# Substitutions in a minibinder against a DUF2058 family protein

The target was a DUF2058 family protein from a Deltaproteobacteria bacterium.

Target sequence: MQNLRDKLLKAGLVDRKKKKKIEHQQRLARQGRKPDDAEAERQRQERYLRQLEEKKRRDRARQQAEQARRRQEAELAARQQQEQRQRQRQEAERERRRRQARRILAGNMFLPARPGPVAFHFVSRSGGIRRLMLSTGLVHDLSRGLLAICQLPARDRERIGLVRRDVARQLLELDAGLVRFFVTEDEEPLVGLPPVEAAAPPSGSPRTLFHLSARAGAGERRER

Starting minibinder sequence: SKDDEILMELLKKIDNGEKLSEEEKEKYRELLSKLLVKNNKLLNKIFSALDEEEDKLTVIQIIKAFLKFSKKHKKPDKDSQKKFIKMVKEMFS

Computed backbone of the complex, before any changes:
Amino acid sequence: MQNLRDKLLKAGLVDRKKKKKIEHQQRLARQGRKPDDAEAERQRQERYLRQLEEKKRRDRARQQAEQARRRQEAELAARQQQEQRQRQRQEAERERRRRQARRILAGNMFLPARPGPVAFHFVSRSGGIRRLMLSTGLVHDLSRGLLAICQLPARDRERIGLVRRDVARQLLELDAGLVRFFVTEDEEPLVGLPPVEAAAPPSGSPRTLFHLSARAGAGERRER
Amino acid sequence: SKDDEILMELLKKIDNGEKLSEEEKEKYRELLSKLLVKNNKLLNKIFSALDEEEDKLTVIQIIKAFLKFSKKHKKPDKDSQKKFIKMVKEMFS
């Protein structure tokens, strides 16, 4: 514990007082005391040596404190740099996964050439409610988790379309934010639909995948 | 449910004009998407009954009403669903 006494020594204040005391004693010895040159010189030399040792100790303590401070600063800087590098690596990995997810989505996304009679609502990337006009068959496939609704970010407009379950599962692992609607668990049948086993052939087949329409997906923004 | 309560709190914040943090916005989108997945048939009927133009504030009120309905009726029959849809249509059309 370094306290006020150490600060006074470092500031040289005590050193000045000792110097004045020595000079005062030398004046007294010349004036009123029988001078014993050997003893008086030994006392002056002893005090001088003590002052030198105290100064050496202060300088060494100052050097050690500065070195400790520099070590602490270097340790903190190294730790911060290591954390920064780790964050950069993690961010680079996330970016690689996002790019891969976008490539997979772009290559597998589809939307029928004609809108169907059924409005199907989902949460857009912005947090609003958007809709697709789909056939009854596609709605049933979505309700059963055979298809998913995905949203592909773009500069000018966002593209919305459908992907098969296997693609949606891949996207969830790489960038779940691209998947806007996907039934992933065996849950109870959805409330409000009659149990219709096959009102129309399931549209999970990619036979109509050649036409992707960003307009069909993006053109419903004003409905939100 | 706990997810429904968190979603209701977020909806109240938005309705009060409070800004959501980025973490809260992500939670909102996640929970709202889960709700739509779980209840897509009924919610699709509700939104379809209200016609095409629903602004964000109207959607928030519809979801709040649905959460209160869902809390009161865990497995509503078709008559309860029809009454709820009619009520929402009269309230927001």

All structures and binding effects here were predicted by a model, and experiments might show otherwise.

## Helix 2 and the target's loops

The first variant changed asparagine 40 to histidine in the binder's second helix, and in the prediction this seemed to help. Asn40 had rested against the target's Phe181. His40 kept that contact, reached Phe120 and Ser143 of the target, and formed a hydrogen bond with the serine. The binder shifted, and its Tyr28 left the target's Gly127. A ring able to both pack and hydrogen-bond probably suited this partly aromatic, partly polar patch. The variant became the parent sequence.

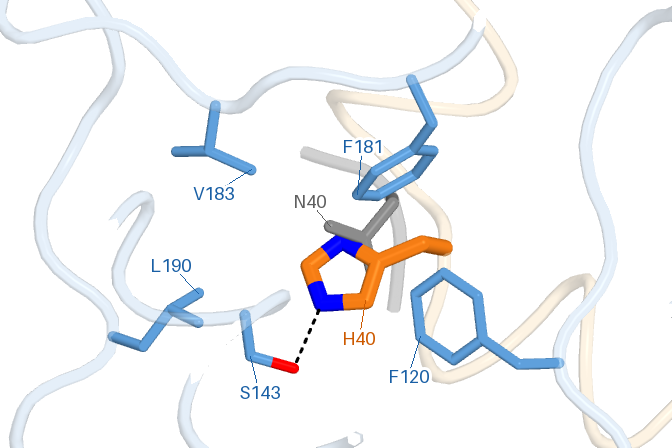
Binder position 40, with the old asparagine in gray, the new histidine in orange, and target residues including Phe120, Ser143 and Phe181 in blue. These views use one predicted model apiece and draw its polar contacts as dashes; the description keeps to bonds found in a majority of the models.

Changing serine 33 to glutamine, two turns earlier on the helix, was predicted to raise binding. The short serine had only grazed the target's Val123 and Arg180. Gln33 lay against both and made hydrogen bonds to the target backbone at Val179 and Arg180, suggesting that its extra length brought a polar group within reach of this loop. Gln33 joined His40 in the parent sequence.

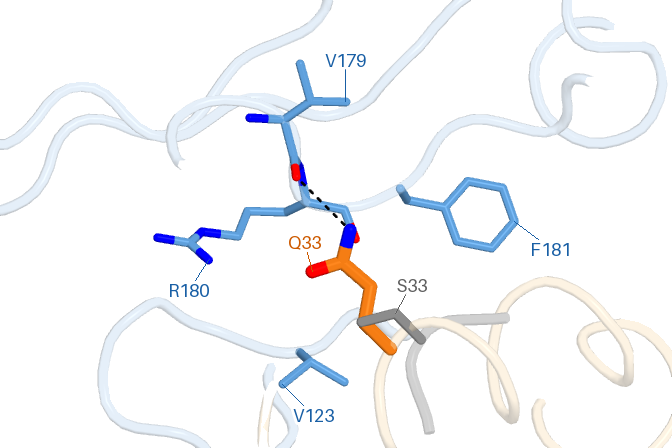
Serine 33 to glutamine, shown with the target's Val123, Val179 and Arg180.

Swapped into the parent sequence, the substitution of arginine 29 to lysine boosted computed binding. Arg29, another turn back along helix 2, had touched only the target's Gly127. Lys29 also met Ser126 in the adjoining target loop and hydrogen-bonded to the backbone of Arg125. Since arginine and lysine are both positive, the gain presumably came from a better fit of the smaller end group. Lys29 was carried forward too.

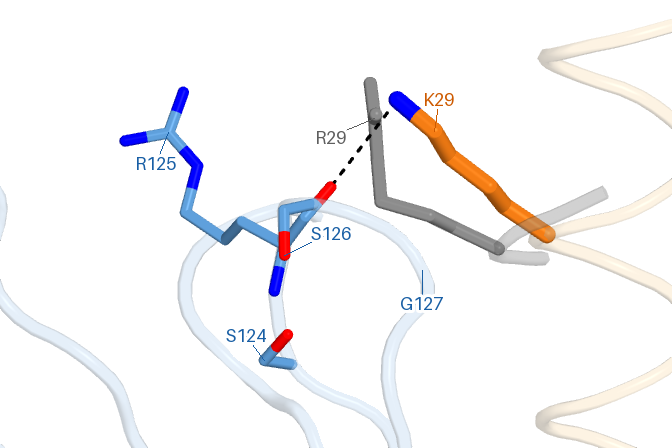
Arginine 29 to lysine, beside the target segment from Ser124 to Gly127.

The valine 37 to isoleucine variant, modelled in complex with the target, seemed no different as a binder. Both side chains extended from helix 2 to the target's Phe181 and Val183, so the extra carbon found no new partner. Elsewhere, the binder's Gln33 lost a hydrogen bond that it made in the parent sequence to the side chain of the target's Arg180. Val37 was retained.

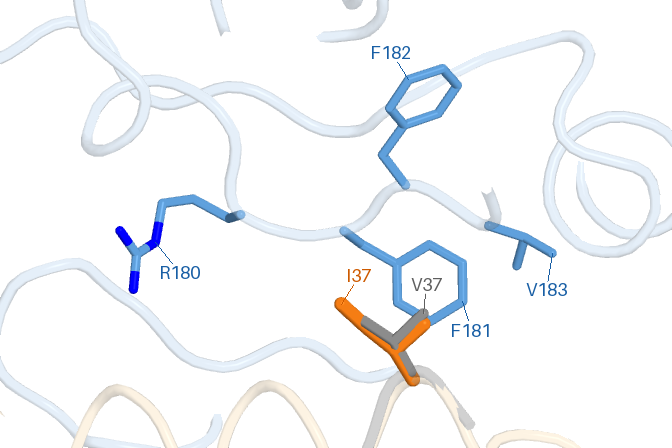
Valine 37 to isoleucine, with the target loop from Arg180 to Val183.

## The loop after helix 2

The change of aspartate 51 to glutamate, in a binder loop, seemed to do nothing to predicted binding. Asp51 had made only glancing contact with the target's Arg131. In a shifted pose, the backbone of Glu51 hydrogen-bonded to that arginine, and the binder's Glu53 bonded to the arginine's backbone. Such bonds may gain little where they compete with water. The substitution was not kept.

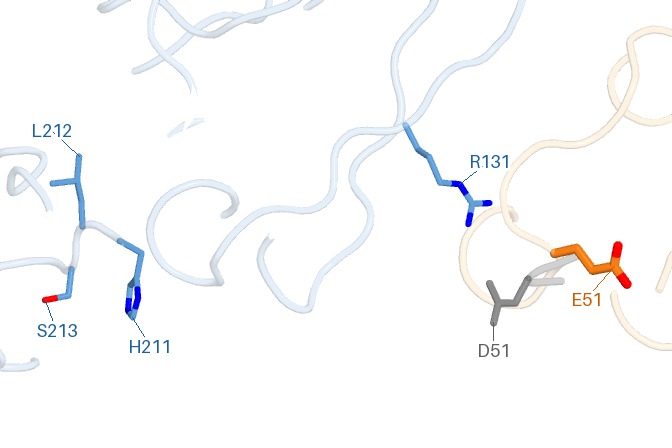
Aspartate 51 to glutamate, shown with the target's Arg131, His211, Leu212 and Ser213.

## Around the target's Val123 and Arg180

Changing glutamine 33 to histidine in helix 2 was predicted to lower binding sharply. The binder moved, and His33 still lay against the target's Arg180 and bonded to its backbone. However, it gave up the target's Val123, along with the hydrogen bonds to the Val179 backbone and the Arg180 side chain. The rigid ring apparently could not bridge strand and loop as the flexible glutamine had. Gln33 stayed.

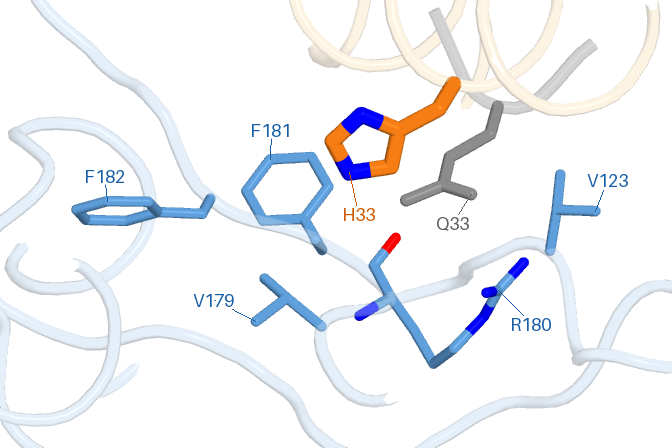
Glutamine 33 to histidine, with the target's Val123, Val179 and Arg180.

Placed in the parent sequence, the substitution of leucine 32 to valine impaired modelled binding. Leu32, on helix 2, had sat against the target's Val123, which the shorter valine scarcely reached in the altered pose. Hydrophobic packing depends on close approach, so the loosened contact was a plausible cause. Leucine was kept.

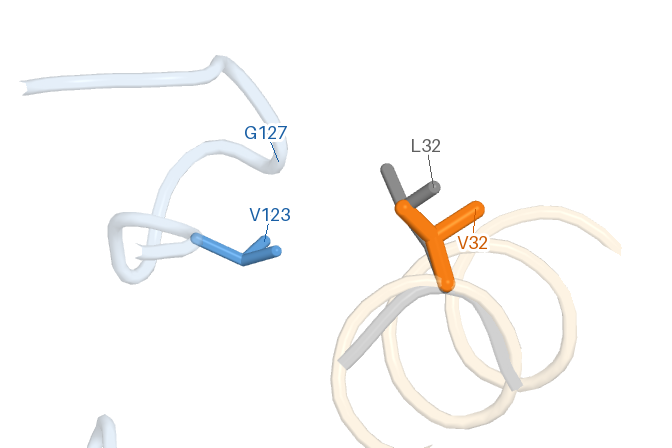
Leucine 32 to valine, shown with the target's Val123 and Gly127.

Modelled with the target, the glutamine 33 to glutamate variant appeared to be a weaker binder. Glu33 kept the contact with the target's Val123 and formed a salt bridge with Arg180, but the hydrogen bonds to the loop's backbone disappeared. As the pose changed, the binder's Lys29 also left the target's Ser126. Glutamate matches glutamine in size, but its carboxylate cannot donate hydrogen bonds. Together with the serine and histidine results, this suggested that position 33 needed both reach and a donor. The variant was set aside.

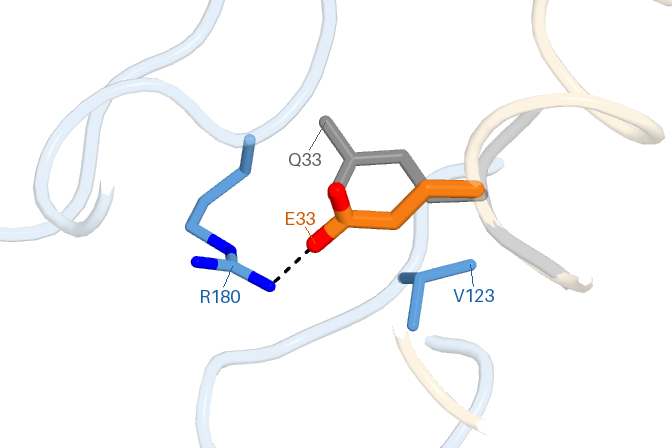
Glutamine 33 to glutamate near the target's Val123 and Arg180, with the earlier binder superimposed on the new pose.

The leucine 36 to phenylalanine change in helix 2 seemed to make little difference to computed binding. Leu36 had contacted the target's Phe122, Val123 and Phe181, whereas Phe36 kept Val123 and exchanged the others for His121 and Ile129. In the repositioned binder, Lys29 lost its bond to the target's Arg125 backbone, and Gln33 came away from Val123. Gains and losses may have cancelled, and Leu36 remained.

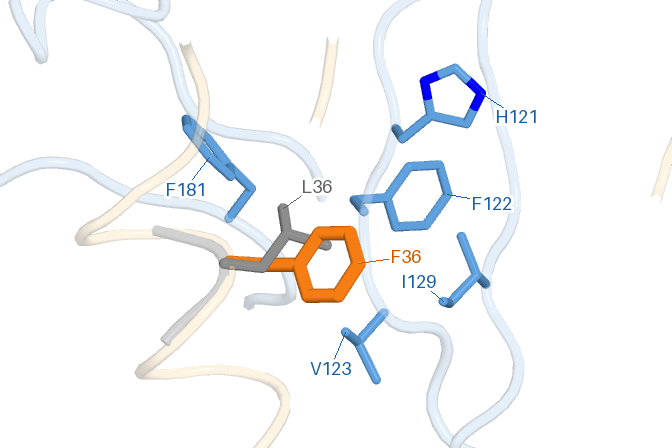
Leucine 36 to phenylalanine, among the target's His121, Phe122, Val123, Ile129 and Phe181.

Introducing the substitution of leucine 32 to isoleucine lowered predicted binding. Like leucine, Ile32 met the target's Val123, but the binder settled differently. Its Leu42 and Pro76 reached the target's Val191, while its Lys29 lost the hydrogen bond to the target's Arg125 backbone. Isoleucine and valine both branch at the beta carbon, so their shared result suggested that bulk close to the backbone suited this helical position poorly. The parent sequence was unchanged.

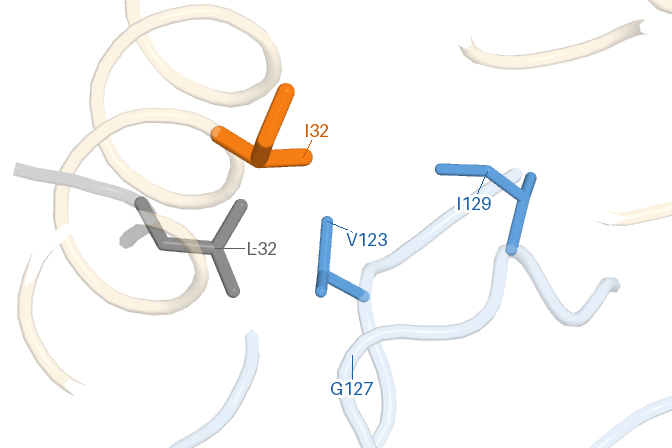
Leucine 32 to isoleucine, with the target's Val123, Gly127 and Ile129.

Swapped into the parent sequence, the change of lysine 29 to glutamate severely impaired modelled binding. Glu29 abandoned the target's Arg125, Ser126 and Gly127 for a salt bridge with Arg180. In the new pose, the binder's Asn44 packed against the target's His121, and its Glu54 met the target's Ile129 through packing and a bond between backbones. Meanwhile, the binder's Gln33 lost Val123 and its bond to the Arg180 side chain, and Leu36 lost the target's Phe122. The reversed charge may have drawn the helix out of a better arrangement. Lys29 was retained.

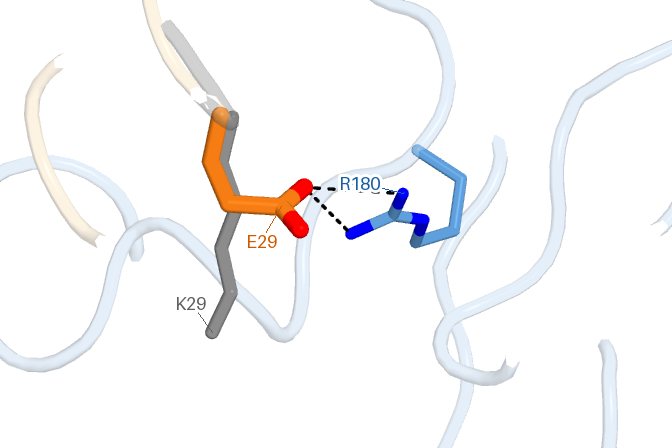
Lysine 29 to glutamate beside the target's Arg180, with the earlier binder overlaid on the new pose.

## Hydrophobic contacts along helices 2 and 3

The phenylalanine 47 to glutamate variant, modelled in the complex, seemed to bind more weakly. Phe47, late in helix 2, had leaned on the target's His121 and Ile129. Glu47 instead hydrogen-bonded to His121 and formed a salt bridge with Arg131. The binder shifted, bringing its Lys29, Leu32 and Gln33 against the target's Val123, Ile129 and Phe122, respectively. However, Lys29 left the target's Ser126, and Gln33 lost its bonds to the target backbone. The new contacts apparently could not replace those bonds and the aromatic packing, and Phe47 stayed.

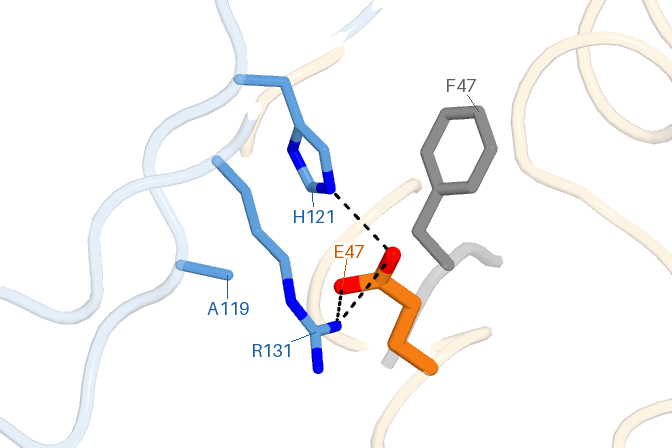
Phenylalanine 47 to glutamate near the target's Ala119, His121 and Arg131, with the earlier binder superimposed on the new pose.

The leucine 36 to proline change seemed to hurt predicted binding badly. Leucine had packed against the target's Phe122, Val123 and Phe181, but the proline variant could not be placed reliably, so its contacts were unknown. Proline lacks the backbone amide hydrogen that a helix relies on. Because the larger phenylalanine had been tolerated here, disruption of helix 2 was a likely explanation. Proline was not adopted.

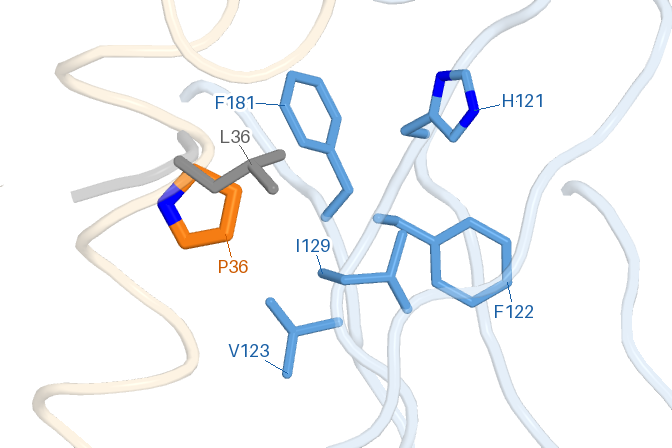
Leucine 36 to proline, shown with target residues including Phe122, Val123 and Phe181.

Changing valine 37 to methionine was predicted to lower binding greatly. Met37 still touched the target's Phe181 but traded Val183 for Phe182. Valine and isoleucine had both held Val183, so this site may have preferred a compact, branched side chain to a long, flexible one. The contacts alone did not explain the size of the loss. Val37 was kept.

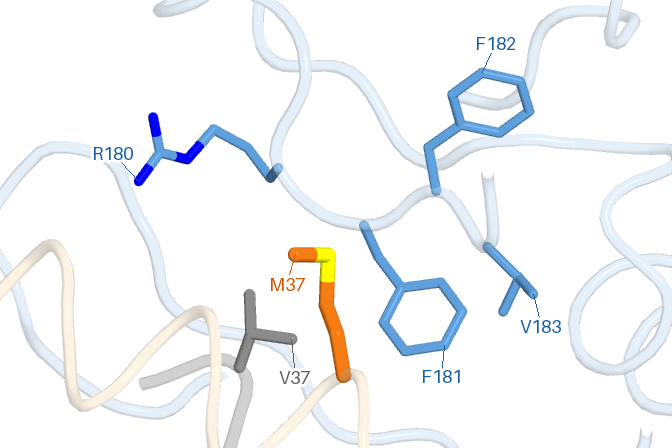
Valine 37 to methionine, beside the target's Phe181, Phe182 and Val183.

Made in the parent sequence, the substitution of valine 59 to threonine in helix 3 left computed binding essentially unaltered. Threonine, which resembles valine in shape despite its hydroxyl, preserved the contact with the target's Ile129. The pose shifted and the binder's Leu36 reached the target's His121, without evident benefit. Val59 remained.

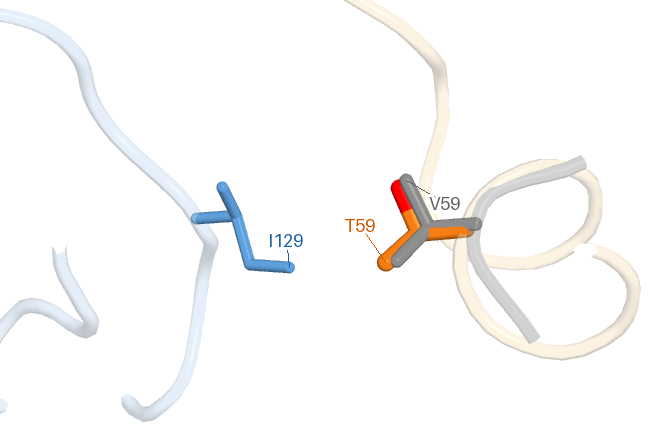
Valine 59 to threonine, with the target's Ile129.

## The interface as a whole

The best design combined asparagine 40 to histidine, serine 33 to glutamine and arginine 29 to lysine, and it was predicted to bind far better than the starting minibinder.

Final sequence: SKDDEILMELLKKIDNGEKLSEEEKEKYKELLQKLLVKNHKLLNKIFSALDEEEDKLTVIQIIKAFLKFSKKHKKPDKDSQKKFIKMVKEMFS

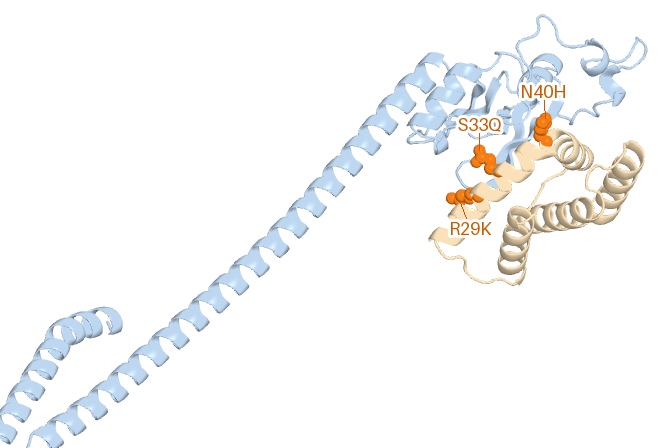
The final complex, with the target in pale blue, the binder in pale orange, and the substituted Lys29, Gln33 and His40 side chains as orange spheres.

The predictions favored an interface carried mainly by helix 2, with polar side chains that both packed and formed hydrogen bonds. Lysine at position 29 reached the target's Arg125 backbone, glutamine at 33 linked the target's Val123 to Val179 and Arg180, and histidine at 40 engaged its Ser143 and Phe181. The binder's Asn44 bonded to the target's Ala119 and His121, although no alternative was tested there.

Alongside these, the predictions favored hydrophobic residues of particular shapes: leucine at 32 against the target's Val123, leucine or phenylalanine at 36, valine or isoleucine at 37 against its Phe181 and Val183, and phenylalanine at 47 against its His121 and Ile129. Position 59 accepted valine or threonine.

They disfavored beta branching at binder position 32, histidine at 33, proline at 36 and methionine at 37. They also disfavored glutamate at 29, 33 and 47, where each salt bridge to a target arginine came with lost packing, lost hydrogen bonds and weaker predicted binding.